Researcher: The surface this binder covers is a helix and its neighbouring loops on a bacterial helix-turn-helix domain-containing protein. The binder is a 68-residue miniprotein.

Target: MKKYIESEKLELKEKYTDIICKEIVSFLNGNGGTILIGVRDDGTVLGVDKIDETLRKISDIITTQIEPNPQDEISSELKFEEGKTIIILNINKGRKHIYCQKKYGFSSHGCTIRIGTTCKEMTIEQIKIRYEKKFIDT

Starting binder: GLTDEEYKRILRGYFERLNEYERRIKNTKSEEERKRLKEEFAEVFKGLFKILMAFEKAVEEEERKRNQ

How do they meet?

Modeller: All structures and binding effects here are computed, and none is measured experimentally. The binder's first helix lies against target Ile124, Ile127, Lys128 and Phe135. Its second reaches the same target helix and the loops around His97 and Phe106. Each variant changes the binder and is compared with the template, the best design so far.

Researcher: What about Glu5Leu, Phe15Gln and Leu18Phe in the first helix? Glu5 has no stable contact, Phe15 rests on target Ile127 and Lys128, and Leu18 on Ile124.

Modeller: The calculation strongly disfavors this variant, and finds no reliable placement for it. Losing an aromatic ring or crowding target Ile124 could be responsible, but the substitutions cannot be separated.

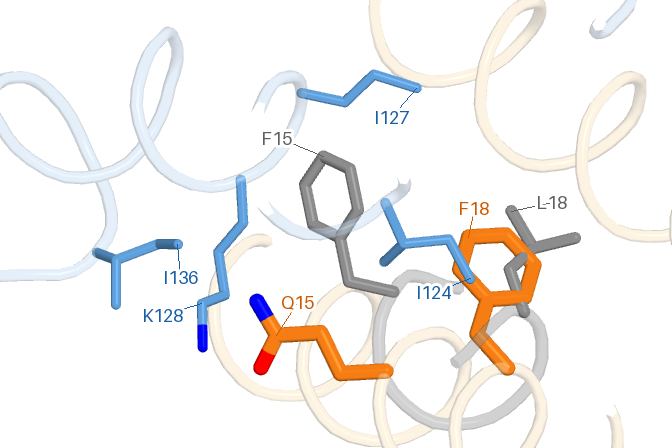
Phe15Gln and Leu18Phe, with old side chains gray and new ones orange, near target Ile124, Ile127 and Lys128 in blue. Dashes in these pictures mark polar contacts in a single prediction; some don't hold up in repeat predictions, and the text doesn't count them.

Researcher: And Lys8Glu? That first-helix lysine leans on target Phe135.

Modeller: It is predicted to be neutral, so the template stays. Glu8 has no lasting partner, and binder Lys46 leaves target Phe106, suggesting that neither contact contributes much.

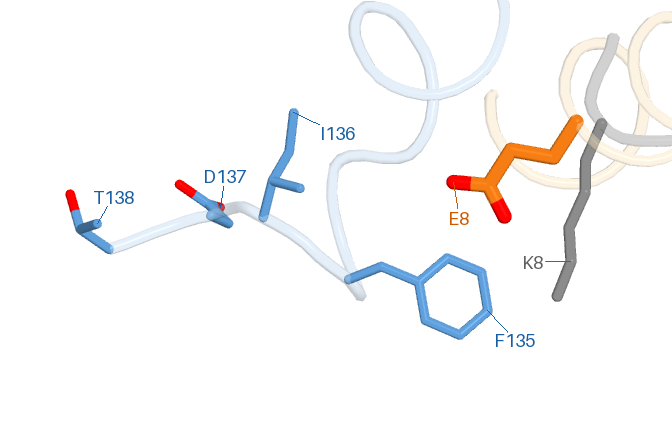
Lys8Glu beside target Phe135, Ile136, Asp137 and Thr138.

Researcher: Phe45, in the second helix, sits among target Phe106, Ser107, Ser108, Cys111, Ile124 and Ile127. What does Phe45Tyr do?

Modeller: It scores below the template and is dropped. Its bound arrangement is uncertain. Tyrosine adds only a hydroxyl, which may lack room or a hydrogen-bond partner in this largely nonpolar site.

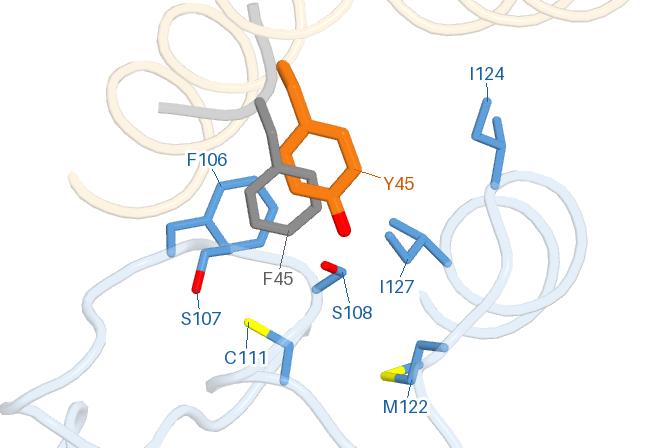
Phe45Tyr among target Phe106, Ser107, Ser108, Cys111, Ile124 and Ile127.

Researcher: How does Glu5Asp fare, at a position without a regular target partner?

Modeller: It scores about level with the template and is not kept. Asp5 also forms no persistent contact, so shortening this acid probably leaves the interface much the same, although binder Lys46 loses touch with target Phe106.

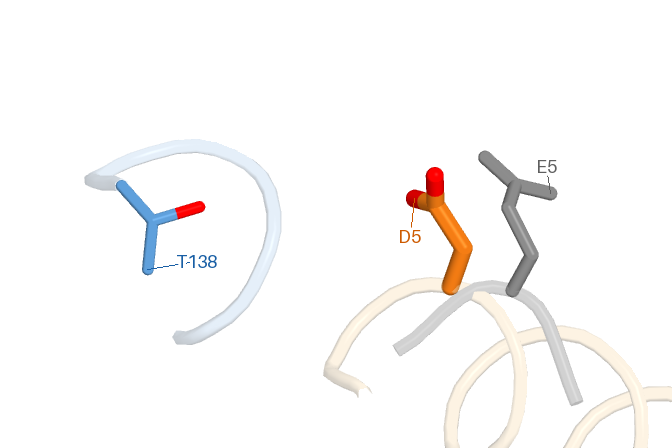
Glu5Asp with target Thr138.

Researcher: What about Glu56Asp in the second helix? Glu56 lies against target Lys96 and His97, hydrogen-bonding to Tyr131 and to both the backbone and side chain of His97.

Modeller: This is strongly favored by the calculation and becomes the template. Asp56 touches and hydrogen-bonds to target His97 and Tyr131, and forms a salt bridge with Lys134. Binder Glu60 gains a hydrogen bond to target His97, while some packing on target Phe106 and Pro68 disappears. The shorter acid plausibly positions its charge better, with less flexibility to lose on binding.

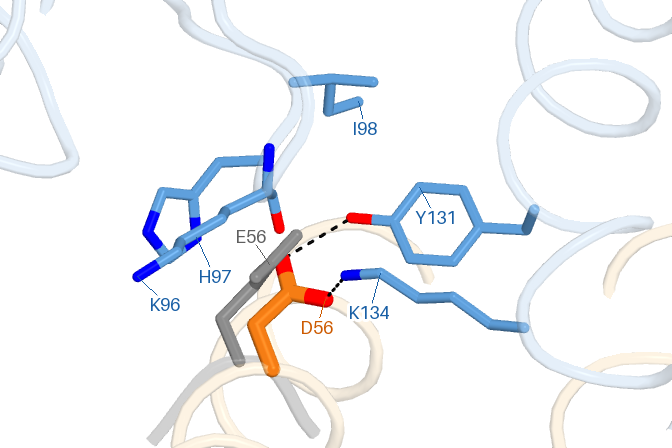
Glu56Asp near target Lys96, His97, Tyr131 and Lys134.

Researcher: Asn19, in the first helix, touches target Ile124. What happens with Asn19Phe?

Modeller: It is predicted to be beneficial and is carried forward. Phe19 spans target Ile124, Glu125 and Lys128, probably covering their hydrocarbon portions better than a small amide can. Binder Leu11 and Phe15 now reach target Tyr131, and binder Phe45 regains target Phe106. The losses include Asp56's hydrogen bond to target Tyr131.

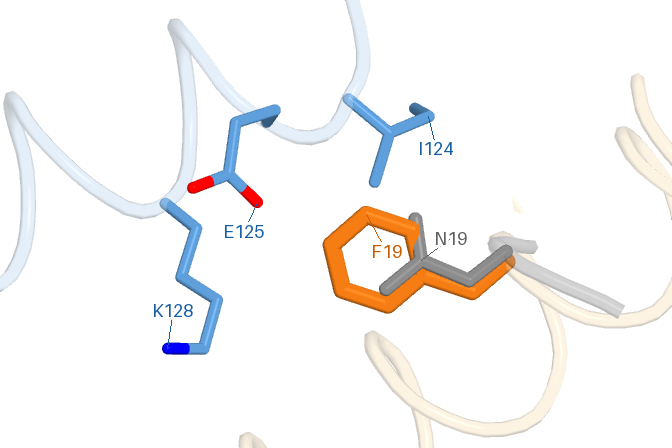
Asn19Phe against target Ile124, Glu125 and Lys128.

Researcher: And Phe49Met? This second-helix ring contacts target Glu67, Ile98, Cys100, Phe106 and Cys111.

Modeller: The variant scores far below the template, which stands. Met49 retains only target Ile98 and Phe106, so it seems to fill the site less fully here. Binder Met53 picks up target Phe106, but Leu52 loses its backbone hydrogen bond to target His97, and Phe55 leaves target Tyr131.

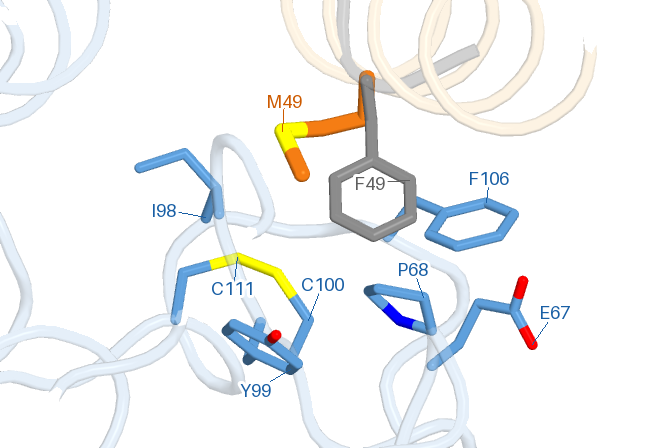
Phe49Met among target Glu67, Ile98, Cys100, Phe106 and Cys111.

Researcher: What about Asp4Glu, Phe49Met and Ile51Thr together? Phe49 has those same loop contacts, while Asp4 in the first helix and Ile51 in the second have no consistent partners.

Modeller: The combination scores above the template, and all three substitutions are kept. Met49 touches target Ile98, Phe106 and Ile127, Glu4 grazes target Phe135, and Thr51 stays out of the interface. Binder Lys50 and Met53 gain target Phe106, while Phe45 loses target Cys111. Since Phe49Met alone is strongly disfavored, one or both companions apparently change how it is accommodated. The contacts do not explain how.

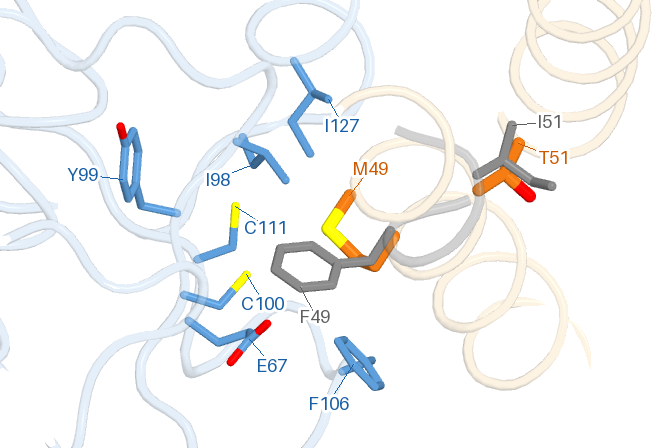
Phe49Met and Ile51Thr with target Ile98, Phe106 and Ile127.

Researcher: Leu52 nestles against target His97, Ile98 and Tyr131, and its backbone hydrogen-bonds to His97. How does Leu52Met compare?

Modeller: It is predicted to be deleterious, so leucine stays. Met52 touches target His97, Ile127 and Tyr131, without Ile98 or the hydrogen bond. Binder Phe55 loses target His97 and Tyr131, although binder Tyr7 gains His97 and Phe135. Branched leucine may seat this stretch of helix better than flexible methionine.

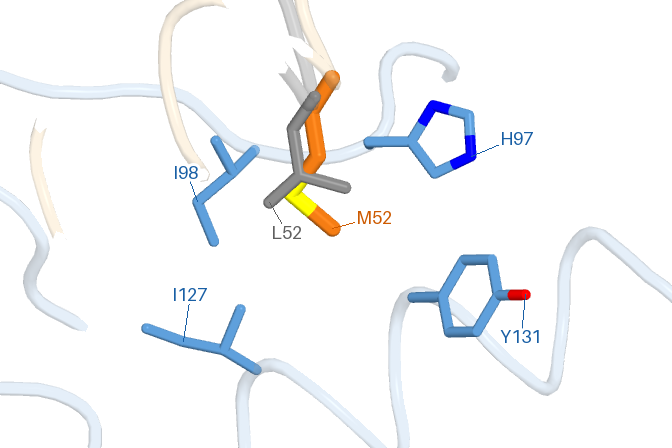
Leu52Met near target His97, Ile98, Ile127 and Tyr131.

Researcher: What of Leu11Ile, Glu22Asp and Phe45Trp? In the first helix, Leu11 touches target Tyr131 and Glu22 target Ile124. Phe45 meets target Phe106, Ser107, Ser108, Ile124 and Ile127.

Modeller: Together they are predicted to be neutral, and none is adopted. Ile11 and Asp22 keep the same partners. Trp45 holds target Ser107, Ser108 and Ile127, and binder Asp56 gains a salt bridge to target Lys134. A larger ring seems tolerable, at least in this company.

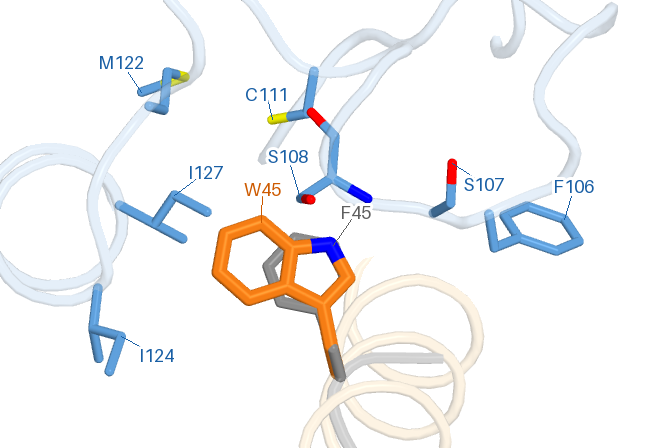
Phe45Trp among target Phe106, Ser107, Ser108, Ile124 and Ile127.

Researcher: And Phe15Thr, Phe19Trp and Phe45Tyr? Phe15 covers target Ile124, Ile127, Lys128 and Tyr131, Phe19 covers target Ile124, Glu125 and Lys128, and Phe45 bridges the target's loop and helix.

Modeller: This set is strongly disfavored and is discarded. No dependable bound structure emerges. Phe45Tyr is disfavored alone on the starting design, and threonine probably leaves a gap at position 15, but each substitution's share is unknown.

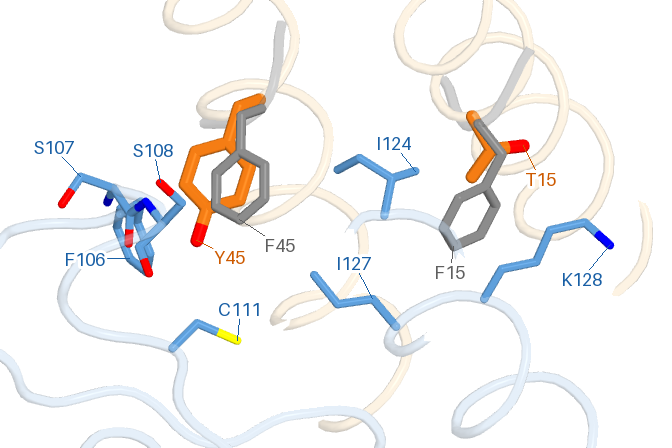
Phe45Tyr and Phe15Thr laid onto the template's pose, near target Phe106, Ile124, Ile127 and Lys128.

Researcher: Phe41, in the second helix, touches target Ile124. What does Phe41Leu do?

Modeller: The calculation shows no clear preference, so the template is unchanged. Leu41 loses the contact, and binder Met49 trades target Ile127 for Cys111. The ring may be dispensable because other binder residues also cover Ile124.

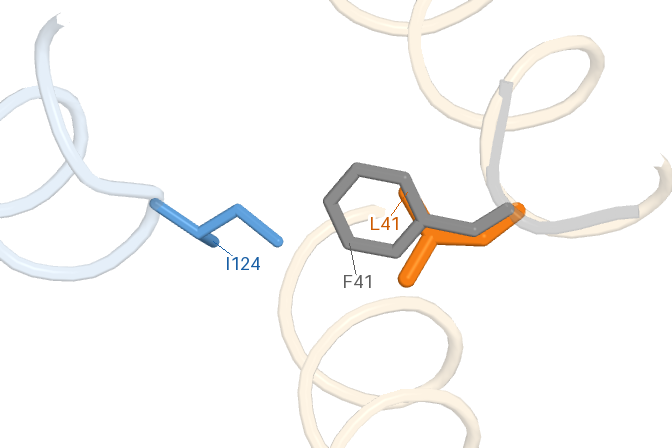
Phe41Leu beside target Ile124.

Researcher: How about Lys8Ile, Phe55Tyr and Glu60Asp? Lys8 meets target Phe135. In the second helix, Phe55 rests on target His97 and Tyr131, and Glu60 forms a salt bridge with target Lys96.

Modeller: The variant scores alongside the template and is set aside. All those contacts survive, and Tyr55 also reaches target Phe135. Each replacement probably supplies the same chemistry as before: a hydrocarbon surface, a ring and a negative charge.

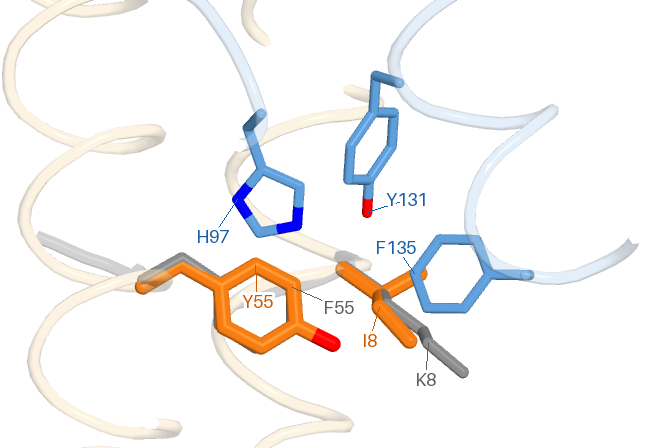
Phe55Tyr and Lys8Ile near target His97, Tyr131 and Phe135.

Researcher: What happens with Phe15Leu, where the ring lies across target Ile124, Ile127, Lys128 and Tyr131?

Modeller: It is predicted to be strongly deleterious, and phenylalanine stays. Leu15 keeps only target Lys128. Binder Met49 loses target Ile127 and Leu52 loses target His97, though Asp56 gains a salt bridge to target Lys134. Hydrophobicity alone appears insufficient: the ring's breadth probably helps seat both binder helices.

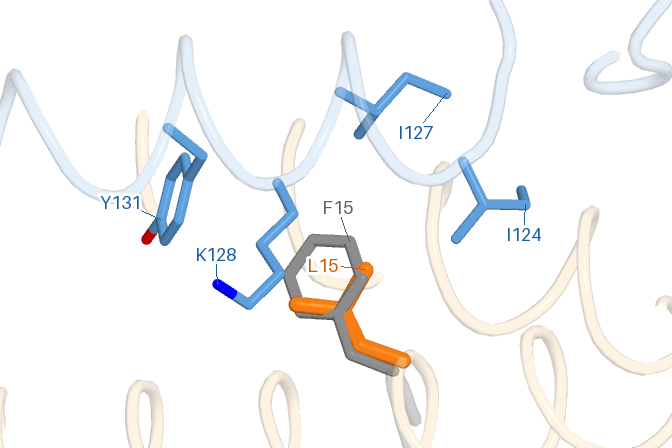
Phe15Leu against target Ile124, Ile127, Lys128 and Tyr131.

Researcher: And Phe19Tyr, at the ring covering target Ile124, Glu125 and Lys128?

Modeller: The predicted effect is neutral, leaving Phe19 in place. Tyr19 still lies on target Ile124 and Lys128, and hydrogen-bonds to Glu125. That bond may merely repay the cost of displacing water from the polar groups.

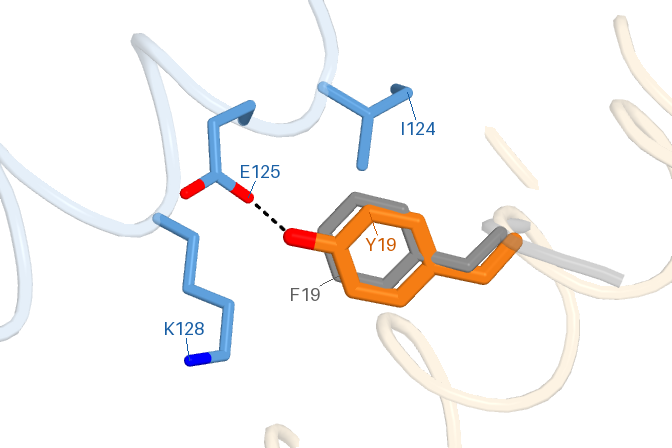
Phe19Tyr with target Ile124, Glu125 and Lys128.

Researcher: What about Lys8Trp, Lys46Val and Phe55Thr? Lys8 touches target Phe135, Lys46 target Phe106, and Phe55 target His97 and Tyr131.

Modeller: They score far below the template and are rejected. The binder cannot be placed with confidence. Removing the ring at 55, adding bulk at 8, or weakening the second helix with beta-branched residues could each contribute.

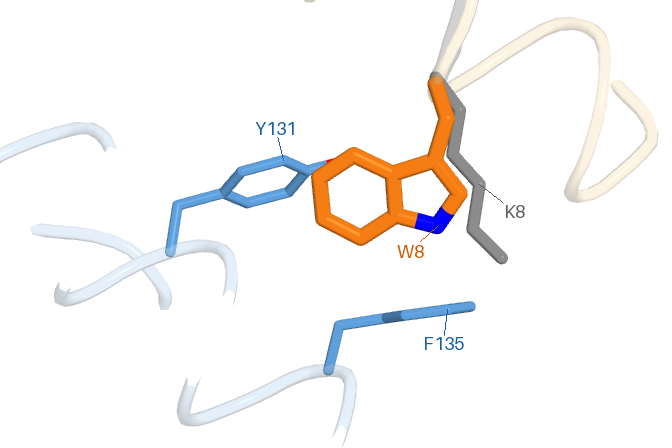
Lys8Trp laid onto the template's pose, beside target Tyr131 and Phe135.

Researcher: Glu22 lies against target Ile124. How does Glu22Gln fare?

Modeller: It is neither favored nor disfavored, and is not retained. Gln22 makes the same contact, which suggests that this packing does not need a charge.

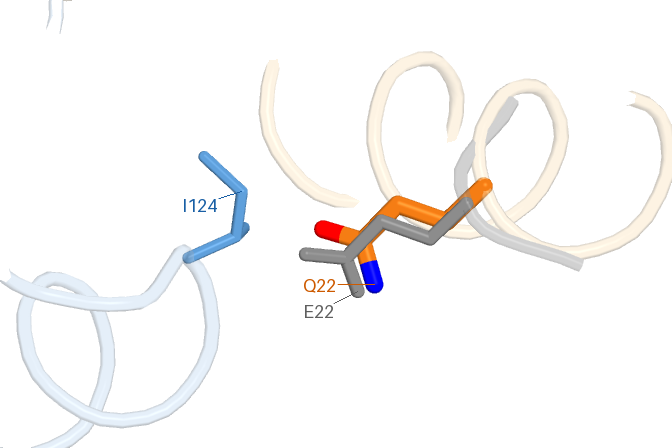
Glu22Gln beside target Ile124.

Researcher: And Phe55Trp, where the ring meets target His97 and Tyr131?

Modeller: It scores about the same as the template, so Phe55 remains. Trp55 has the same partners, and its extra area apparently finds little more to cover.

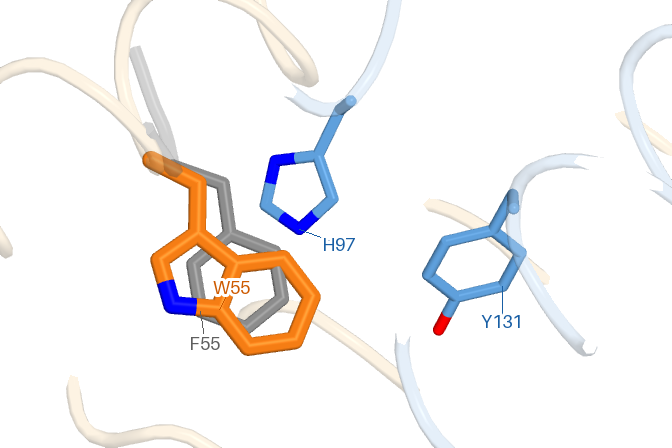
Phe55Trp against target His97 and Tyr131.

Researcher: What do Glu22Tyr, Phe45Arg and Leu52His do? Glu22 touches target Ile124, Phe45 sits between the target's Phe106 loop and helix, and Leu52 contacts target His97, Ile98 and Tyr131.

Modeller: The calculation strongly disfavors them, and the template holds. There is no trustworthy bound arrangement to inspect. Putting charged arginine and polar histidine into largely nonpolar sites is a plausible cause, though no substitution is isolated.

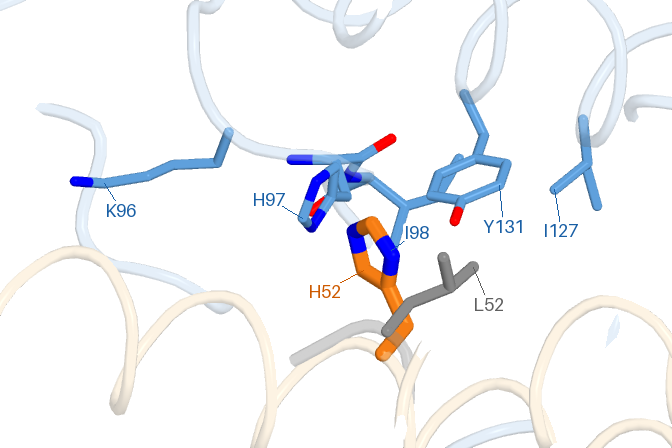
Leu52His laid onto the template's pose, near target His97, Ile98, Ile127 and Tyr131.

Researcher: Which design is best overall?

Modeller: The one carrying Asp4Glu, Asn19Phe, Phe49Met, Ile51Thr and Glu56Asp. It scores far above the start, with a confidently predicted interface.

Final binder: GLTEEEYKRILRGYFERLFEYERRIKNTKSEEERKRLKEEFAEVFKGLMKTLMAFDKAVEEEERKRNQ

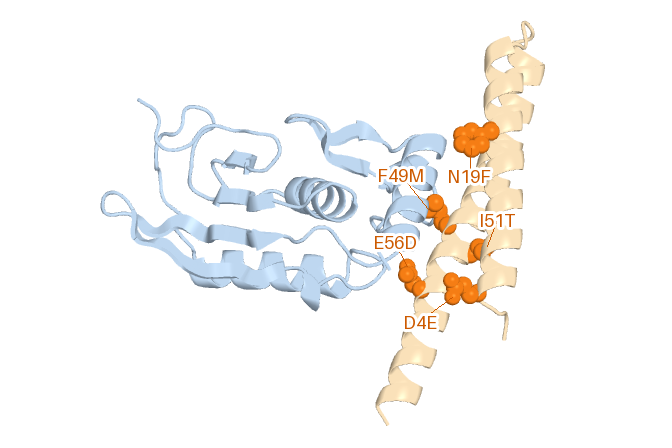
The whole final complex, with the target pale blue, the binder pale orange and side chains that differ from the start as orange spheres.

Researcher: What does this target want from a binder?

Modeller: The predictions favor aromatic rings along the target helix from Ile124 to Tyr131: phenylalanine at binder position 15, and phenylalanine or tyrosine at 19. Between that helix and the loops, they favor binder Phe45 and Leu52, with Trp45 tolerated in one combination. At the polar end, they prefer a short acid, Asp56, against target His97, while either acid at 60 pairs with target Lys96.

Binder position 55 accepts phenylalanine, tyrosine or tryptophan, and positions 5, 8, 22 and 41 allow some variation. Met49 is favored only in the variant that also has Glu4 and Thr51. The predictions argue against introducing it alone, shrinking Phe15, adding a hydroxyl to Phe45 or replacing Leu52 with methionine. Less directly, they also caution against charged or polar side chains at 15, 45 and 52.